Single substitutions in an antibody against D-ribose pyranase

The target was D-ribose pyranase from Gammaproteobacteria, with this sequence: MKKSTLLNSELSYLVATLGHTDEITICDAGLPIPDEVTRIDLALTHGVPSFLETVRVILSESQIESVIVAQEFAQVSPVLHEALYRELKAEEQLCGKPIAIQYISHEAFKQRTLQSRAVVRTGECTPYANVIFQAGVVF

The starting design was an antibody Fv, numbered sequentially along each chain: VH: EVQLQESGTELVKPGASVKISCKASGYTFTSHTLHWVKQRPEQGLEWIGYIAPSGGETKYNEKFKVKATLTADQSSSTAYMQLNSLTSEDSAVYFCKRRVYGPNEGDYWGQGTTLTVSS VL: DIELTQSPSSLSASLGGKVTITCKASQDIRGDLGWYQHKPGKGPRLLIHYSNDLQPGIPSRFRGSGSGRDYSFSISNLEGGDIATYYCLQEYSNGTFGGGTKLEIK

Co-folded model of the target and the binder:
């Protein structure tokens, strides 16, 4: 049995193979996922797993240097956006490196997911609860 | 374009009540909590409480839990603070402010409402 | 309620100098601490959000740092326009202001 927090085999493989600047998307249950992009579908039912729980687990095993969110995330769902922002600030403190946050339109966000190594679908039902992680290095 | 417009200066007698308004414009009223702050020259800034306009949820500083009542009216995009049983200790400037949730949000305050409680 | 102990309560400094103000929380607030400037006759002005995020339009001579329970705020290259009272605010749980620091420039 794995000792760490991340148990999921597909996510474990994904994180272990990330190169510098590779992207992964963590999305709500409703985000359209392009056929061209690998789908890791974790959604069991409404709210399970949550967006934040999934973010925390992935951050526990991967070095992230920047993220991309839709402008609409902060505008429409500010409480969950703040919770994501708090998780990112906590990660900065833990790893000692800044994590840049970029805001783009939701339409541009959807287009940007085509560059992701995978799109990780959660059960989250909060509007615009999506983030693209850009991998950093530990050295 | 985000604006918070408070009601004007109030002069009231001890024992009375007053209702201060904060009219929001330039954004979706229900998207942010609104916070109320008391300012006195010698006491500095004190946080009173907030209201979430969509569901009416409120939280209060324990000091103000009996003194203040926060409400909101979605149809007029207006938040209210009622202060009861006024004393001279309630003479202050009262601000409403919109909570800042993230790095690319502006900080928006009302202009302040000066309340004077005197006989 | 979370208490914030802000130090010092007043400061006197010279133009072009540097000052540092500290804010200690009664519990871990996970970086959710803002720094405000307040001048008489005006509403408070947010300078720094979430311990170290400089607000748009605020000069980089304003700086915040800290984590957990211990936070600090500094102003470098002091200007006459920096005469004000400065407050920390935590919004991790409800809200609490620090006691304030009155800055004078001699």
């Amino acid at each position: 049995m794995k000792k760490s927090t991340l148990l999921n085999s597909e996510l474990s493989y994904l994180v272990a193979t990330l190169g510098h600047t590779d992207e992964i998307t963590i999305c709500d249950a409703g985000l359209p996922i392009p056929d061209e992009v690998t789908r890791i579908d974790l959604a069991l039912t409404h709210g399970v797993p949550s967006f934040l729980e999934t973010v925390r687990v992935i951050l526990s095993e991967s070095q992230i240097e920047s993220v991309i969110v839709a402008q609409e995330f902060a505008q429409v769902s500010p409480v969950l956006h703040e919770a994501l922002y708090r998780e990112l600030k906590a990660e900065e403190q833990l790893c000692g490196k800044p994590i840049a946050i970029q805001y783009i339109s939701h339409e541009a966000f959807k287009q940007r997911t085509l560059q992701s190594r995978a799109v990780v679908r959660t059960g989250e039902c909060t509007p615009y609860a999506n983030v693209i992680f850009q991998a950093g290095v530990v050295f | 374009e985000v604006q918070l417009q408070e009601s004007g200066t109030e002069l009231v007698k001890p024992g009375a009540s007053v209702k201060i308004s904060c009219k929001a414009s330039g954004y979706t009223f229900t998207s942010h909590t609104l916070h109320w702050v008391k300012q006195r020259p010698e006491q500095g800034l004190e946080w009173i409480g907030y209201i979430a306009p969509s569901g009416g949820e409120t939280k209060y500083n324990e000091k103000f839990k009996v003194k203040a009542t926060l409400t909101a009216d979605q149809s007029s995009s207006t938040a209210y603070m009622q202060l009861n049983s006024l004393t001279s200790e309630d003479s202050a400037v009262y601000f409403c402010k919109r909570r800042v949730y993230g790095p690319n949000e502006g900080d928006y305050w009302g202009q302040g409402t000066t309340l004077t409680v005197s006989s | 309620d979370i208490e914030l102990t802000q130090s010092p309560s007043s400061l006197s400094a010279s133009l072009g100098g540097k000052v540092t103000i500290t804010c200690k929380a009664s519990q871990d607030i996970r970086g959710d601490l803002g720094w405000y400037q307040h001048k008489p006759g005006k509403g408070p002005r947010l300078l720094i959000h979430y311990s170290n995020d400089l607000q748009p339009g605020i000069p980089s001579r304003f700086r915040g740092s800290g984590s957990g329970r211990d936070y600090s705020f500094s102003i470098s290259n002091l200007e006459g326009g920096d005469i004000a009272t400065y407050y920390c605010l935590q919004e991790y749980s409800n809200g609490t202001f620090g006691g304030g620091t009155k800055l004078e420039i001699k």

All structures and effects described here came from a prediction model and may not reflect real binding.

The first step was H:G55R, which presumably made the antibody a poorer binder than the starting design. (H: and L: mark the antibody's heavy and light chains, and residues without a prefix belong to the target.) H:Gly55, in CDR-H2, had no stable contact with the target, and with arginine there the model could not place the antibody reliably. No lost contact accounted for this, though the loop may have needed the backbone freedom of glycine. The starting design remained the current lead.

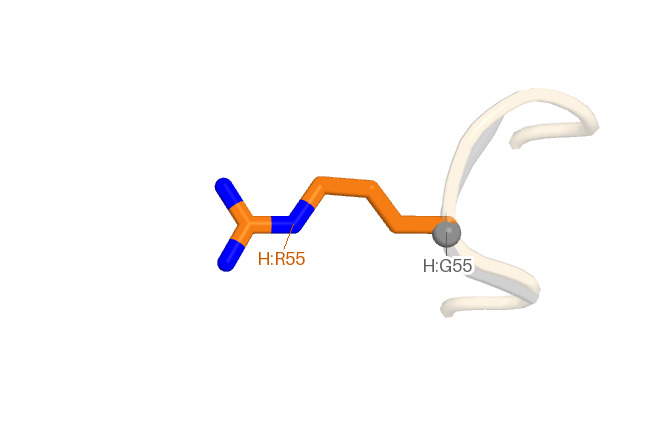
H:G55R laid onto the earlier pose, with no target residue near enough to draw; in the close-ups the old side chain is gray, the new one orange and the target's residues blue. Each close-up shows one of several predicted models, with close polar atoms joined by dashes; the discussion ignores those that don't recur across predictions.

In the H:V100I variant, the predicted interaction with the target was greatly strengthened. Neither valine nor isoleucine at this CDR-H3 position made a lasting contact, so the effect was probably indirect, perhaps through the extra carbon adjusting how the loop sat. Elsewhere, H:Thr33 began to pack against Glu82 and H:Arg99 lost its salt bridge to that residue. L:His49 gained a hydrogen bond to Tyr85, while L:Arg30 came close to the like-charged Arg56. This mixed set of changes did not readily explain so large a gain. The variant became the current lead.

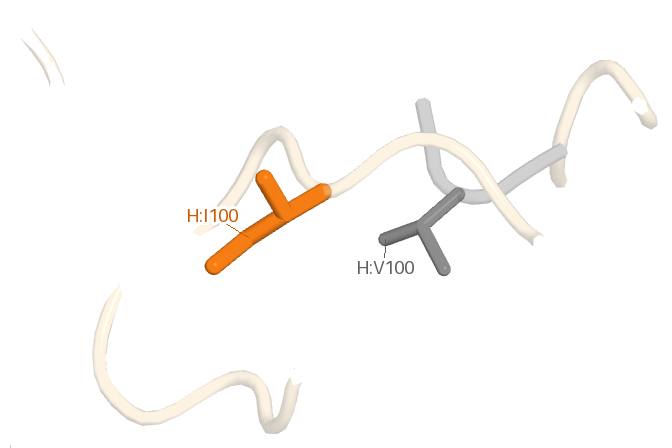
H:V100I, with no target residue close enough to be drawn.

L:D53E was built from that new lead and was predicted to be a much weaker binder. L:Asp53, in CDR-L2, had formed a salt bridge with Lys89, whereas the glutamate variant had no dependable pose. The charge was the same, which suggested that reach mattered. One more methylene may have carried the carboxylate past its best position and toward the acidic Glu92. The aspartate stayed.

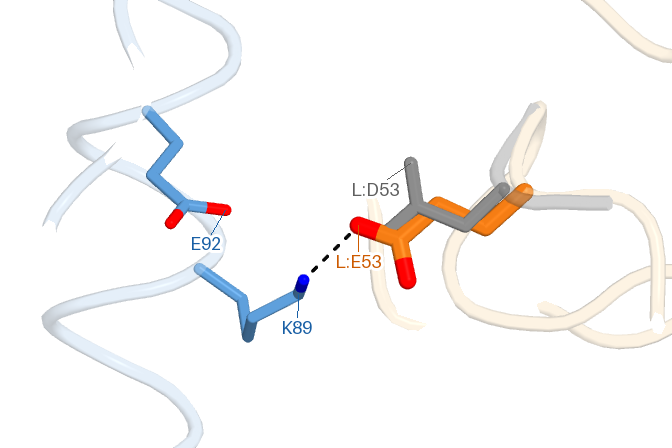
L:D53E beside the target's Lys89 and Glu92.

With H:S54D, modelled binding weakened sharply. H:Ser54, in CDR-H2, had packed against Val76 and hydrogen-bonded to its backbone. With aspartate, the model found no convincing arrangement of the complex. A serine hydroxyl can donate a hydrogen bond, which a charged aspartate cannot, and burying that charge against a valine would likely be costly. The substitution was dropped.

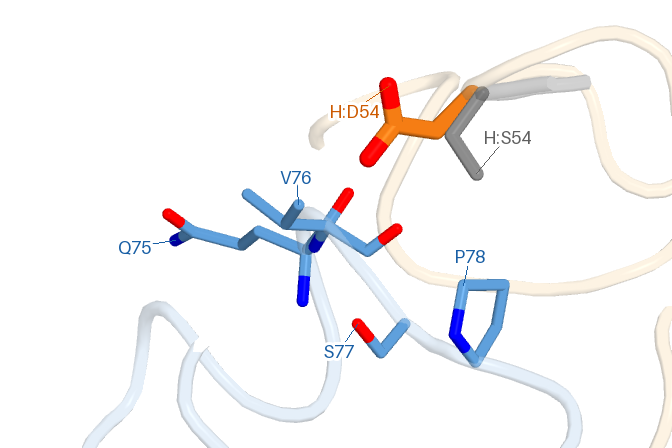
H:S54D laid onto the earlier pose, with the target's Gln75, Val76, Ser77 and Pro78.

As far as predicted binding went, L:Y50K left the antibody far inferior to the current lead. L:Tyr50, in CDR-L2, had rested against Arg86 and Lys89 and made a hydrogen bond involving backbone with Gln93. The lysine variant could not be docked with any certainty. An aromatic ring is a good partner for the long side chains of arginine and lysine, so the swap probably removed a packing surface while adding a positive charge to an already positive patch. The tyrosine was retained.

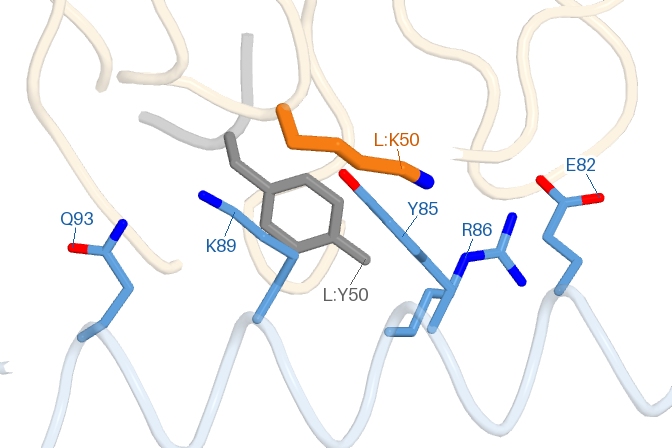
L:Y50K among the target's Glu82, Tyr85, Arg86, Lys89 and Gln93.

In the L:D32M variant, the computed interaction was roughly preserved. L:Asp32, in CDR-L1, had packed against Arg86, and methionine did the same, suggesting that a flexible neutral side chain could serve here. H:Thr33 picked up packing with Val79. On the other side of the ledger, H:Thr28 lost touch with Gln75, L:His49 lost its hydrogen bond to Tyr85, and the salt bridge from L:Asp53 to Lys89 disappeared. With no net gain, the current lead was unchanged.

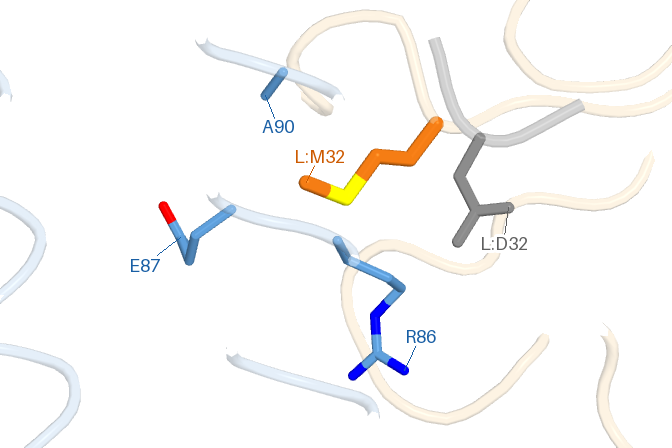
L:D32M near the target's Arg86, Glu87 and Ala90.

H:Y50T, made from the same lead, was expected to be by far the weaker binder. H:Tyr50, in CDR-H2, had only grazed Val79, yet threonine left the model without a trustworthy pose. So light a contact hardly explained the loss. The large ring may also have supported the neighbouring loops, which a short threonine could not do. This substitution was also set aside.

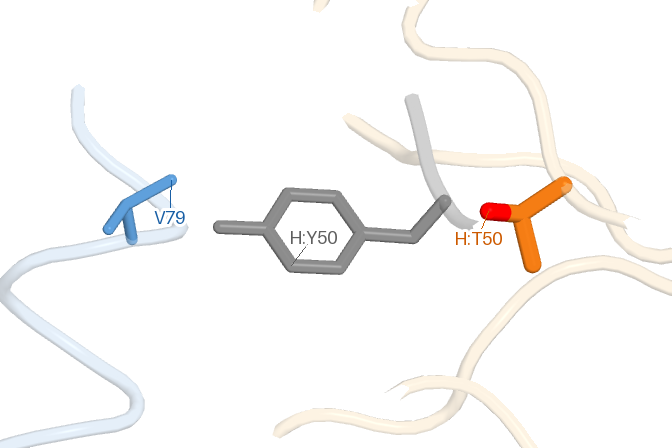
H:Y50T next to the target's Val79.

With H:T33N, predicted binding fell steeply. H:Thr33, in CDR-H1, had packed against Glu82 and hydrogen-bonded to it through both side-chain and backbone interactions. Asparagine kept no steady hold on the target, and the antibody shifted. In the new pose H:His32 and H:Tyr101 packed on Pro78, and H:Arg99 regained its salt bridge with Glu82. However, H:Thr28 and H:Thr30 let go of Gln75, and H:Ser54 lost its bond to the Val76 backbone. Threonine's compact pairing of a hydroxyl and a methyl group seemed to anchor this edge of the interface, and it was kept.

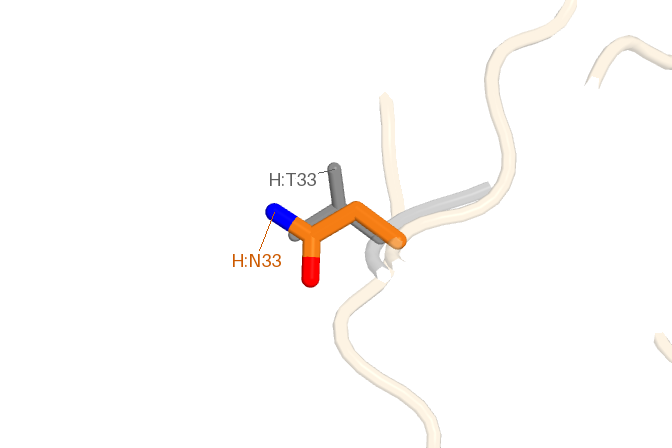
H:T33N with the old binder laid onto the new pose, and no target residue close enough to be drawn.

L:N52Y presumably made the antibody a better binder than the current lead. L:Asn52, in CDR-L2, had merely brushed Gln93. Tyrosine packed against that residue and hydrogen-bonded to Glu92, plausibly because its ring supplied both surface and the reach to deliver a hydroxyl to the carboxylate. The framework residue L:Gly66 also gained a backbone hydrogen bond with Gln93. In exchange, L:Tyr50 lost its bond to Gln93, L:His49 its bond to Tyr85, and L:Arg30 its packing on Ala90. This variant took over as the current lead.

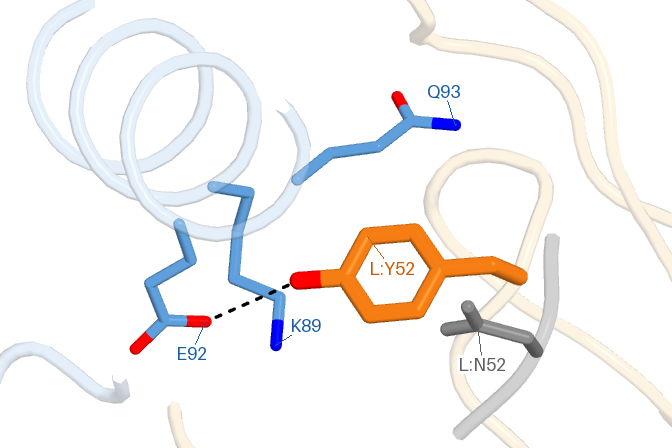
L:N52Y with the target's Lys89, Glu92 and Gln93.

In the L:Y52D variant, the modelled interaction was severely weakened. The tyrosine's hydrogen bond to Glu92 and packing on Gln93 gave way to a complex with no well-defined pose. Aspartate is about the size of the original asparagine, which had been tolerated, so the missing ring was probably only part of the problem. A negative charge facing Glu92 was the likely remainder. L:Tyr52 was carried forward.

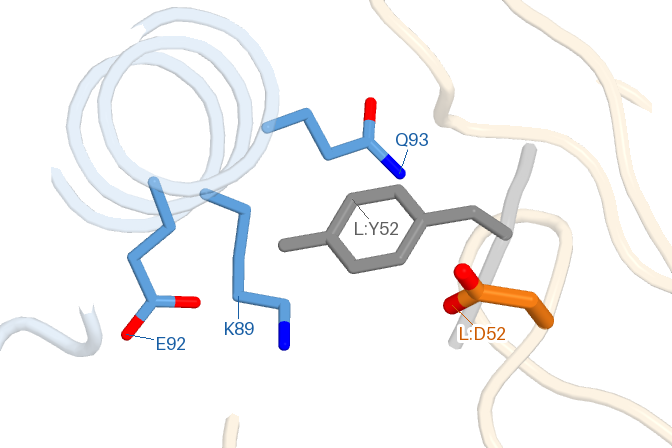
L:Y52D with the target's Lys89, Glu92 and Gln93.

L:D32E was derived from the current lead and came out as a much weaker binder in the prediction. In this lead, L:Asp32 both packed against Arg86 and formed a salt bridge with it, but glutamate yielded no reliable placement. Length alone was an unlikely cause, since methionine had been accepted in the earlier lead. Possibly the trouble was a negative charge held farther out, where it could approach Glu87. The aspartate remained.

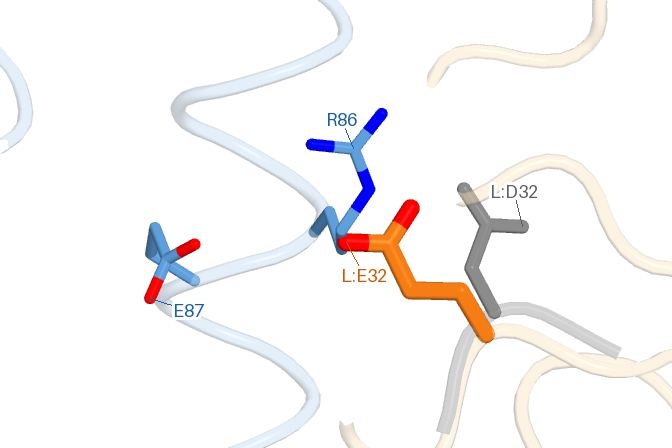
L:D32E laid onto the earlier pose, beside the target's Arg86 and Glu87.

With H:T33Y, expected binding dropped heavily. The threonine's hydrogen bonds and packing with Glu82 were at stake again, and this time the model settled on no clear pose. Tyrosine also has a hydroxyl, but at the far end of a bulky ring. Together with the asparagine result, this suggested that the site needed a small side chain with its hydroxyl close to the backbone. The current lead stood.

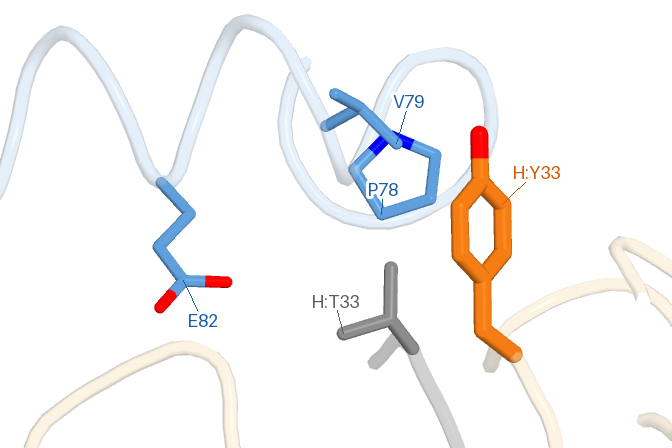
H:T33Y near the target's Pro78, Val79 and Glu82.

H:S31T presumably left the antibody far behind the current lead in binding. H:Ser31, in CDR-H1, had nestled against Ala74 and Gln75, and the threonine variant could not be positioned with confidence. The two side chains differ by only a methyl group, so the fit was probably too snug for a branch. The serine was kept.

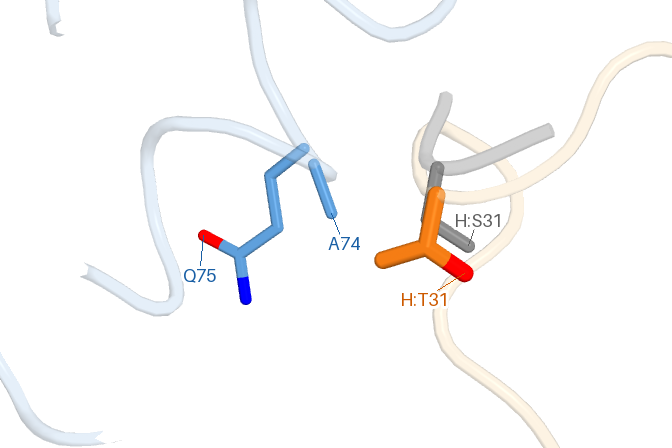
H:S31T against the target's Ala74 and Gln75.

In the H:Y101T variant, the predicted interaction was strengthened. H:Tyr101, in CDR-H3, had packed against Ala74, His81, Glu82 and Tyr85, and threonine retained only the contact with Glu82. Meanwhile, H:Pro103 gained packing against the target's Tyr103, on a strand. The smaller side chain may have let the loop settle closer to that strand, a reminder that a residue touching many neighbours is not necessarily the best fit. The variant became the current lead.

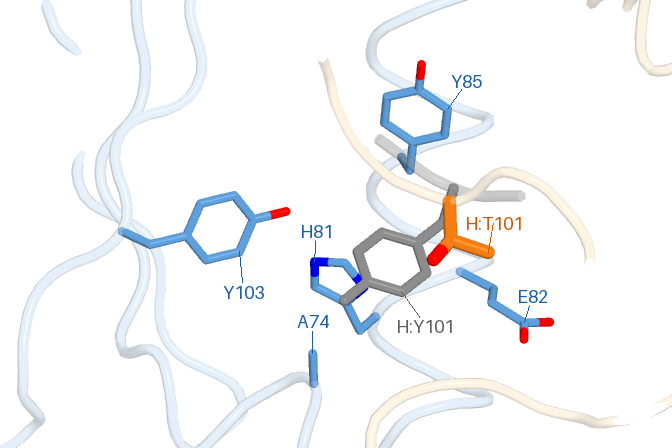
H:Y101T with the target's Ala74, His81, Glu82, Tyr85 and Tyr103.

The best design overall carried H:V100I+H:Y101T+L:N52Y. It was predicted to bind far better than the starting design, with a confidently modelled interface.

Its sequence was: VH: EVQLQESGTELVKPGASVKISCKASGYTFTSHTLHWVKQRPEQGLEWIGYIAPSGGETKYNEKFKVKATLTADQSSSTAYMQLNSLTSEDSAVYFCKRRITGPNEGDYWGQGTTLTVSS VL: DIELTQSPSSLSASLGGKVTITCKASQDIRGDLGWYQHKPGKGPRLLIHYSYDLQPGIPSRFRGSGSGRDYSFSISNLEGGDIATYYCLQEYSNGTFGGGTKLEIK

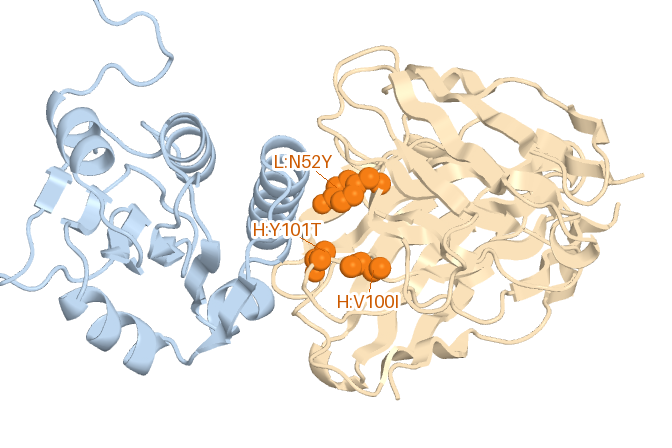
The whole final complex, with the target in pale blue, the binder in pale orange and the side chains that differ from the start as orange spheres.

On this mostly helical site, the predictions favored small hydroxyl-bearing residues on the heavy chain. H:Thr28, H:Thr30, H:Ser31 and H:Ser54 fitted against the stretch from Ala74 to Val76, while H:Thr33 and H:Thr101 met Glu82. They also favored the ring of H:Tyr50 beside Val79 and an isoleucine at H:100, away from direct contact, in a loop whose H:Pro103 reached the target's Ile101 and Tyr103.

On the light chain, the predictions favored aromatic rings and short acids. L:Tyr50 lay across Tyr85, Arg86 and Lys89, and L:Tyr52 engaged Glu92 and Gln93. L:Asp53 paired with Lys89 and L:Asp32 with Arg86, although methionine was tolerated at L:32. Arg86 was further held by L:Glu91 and L:Tyr92, positions that were never varied.

The predictions argued against lengthening either aspartate to glutamate, adding bulk at H:31 or H:33, replacing H:Gly55 with arginine, and giving up the ring at position 50 of either chain. They also disfavored a positive charge facing Arg86 and Lys89 from L:50, and a negative one against Val76 or Glu92.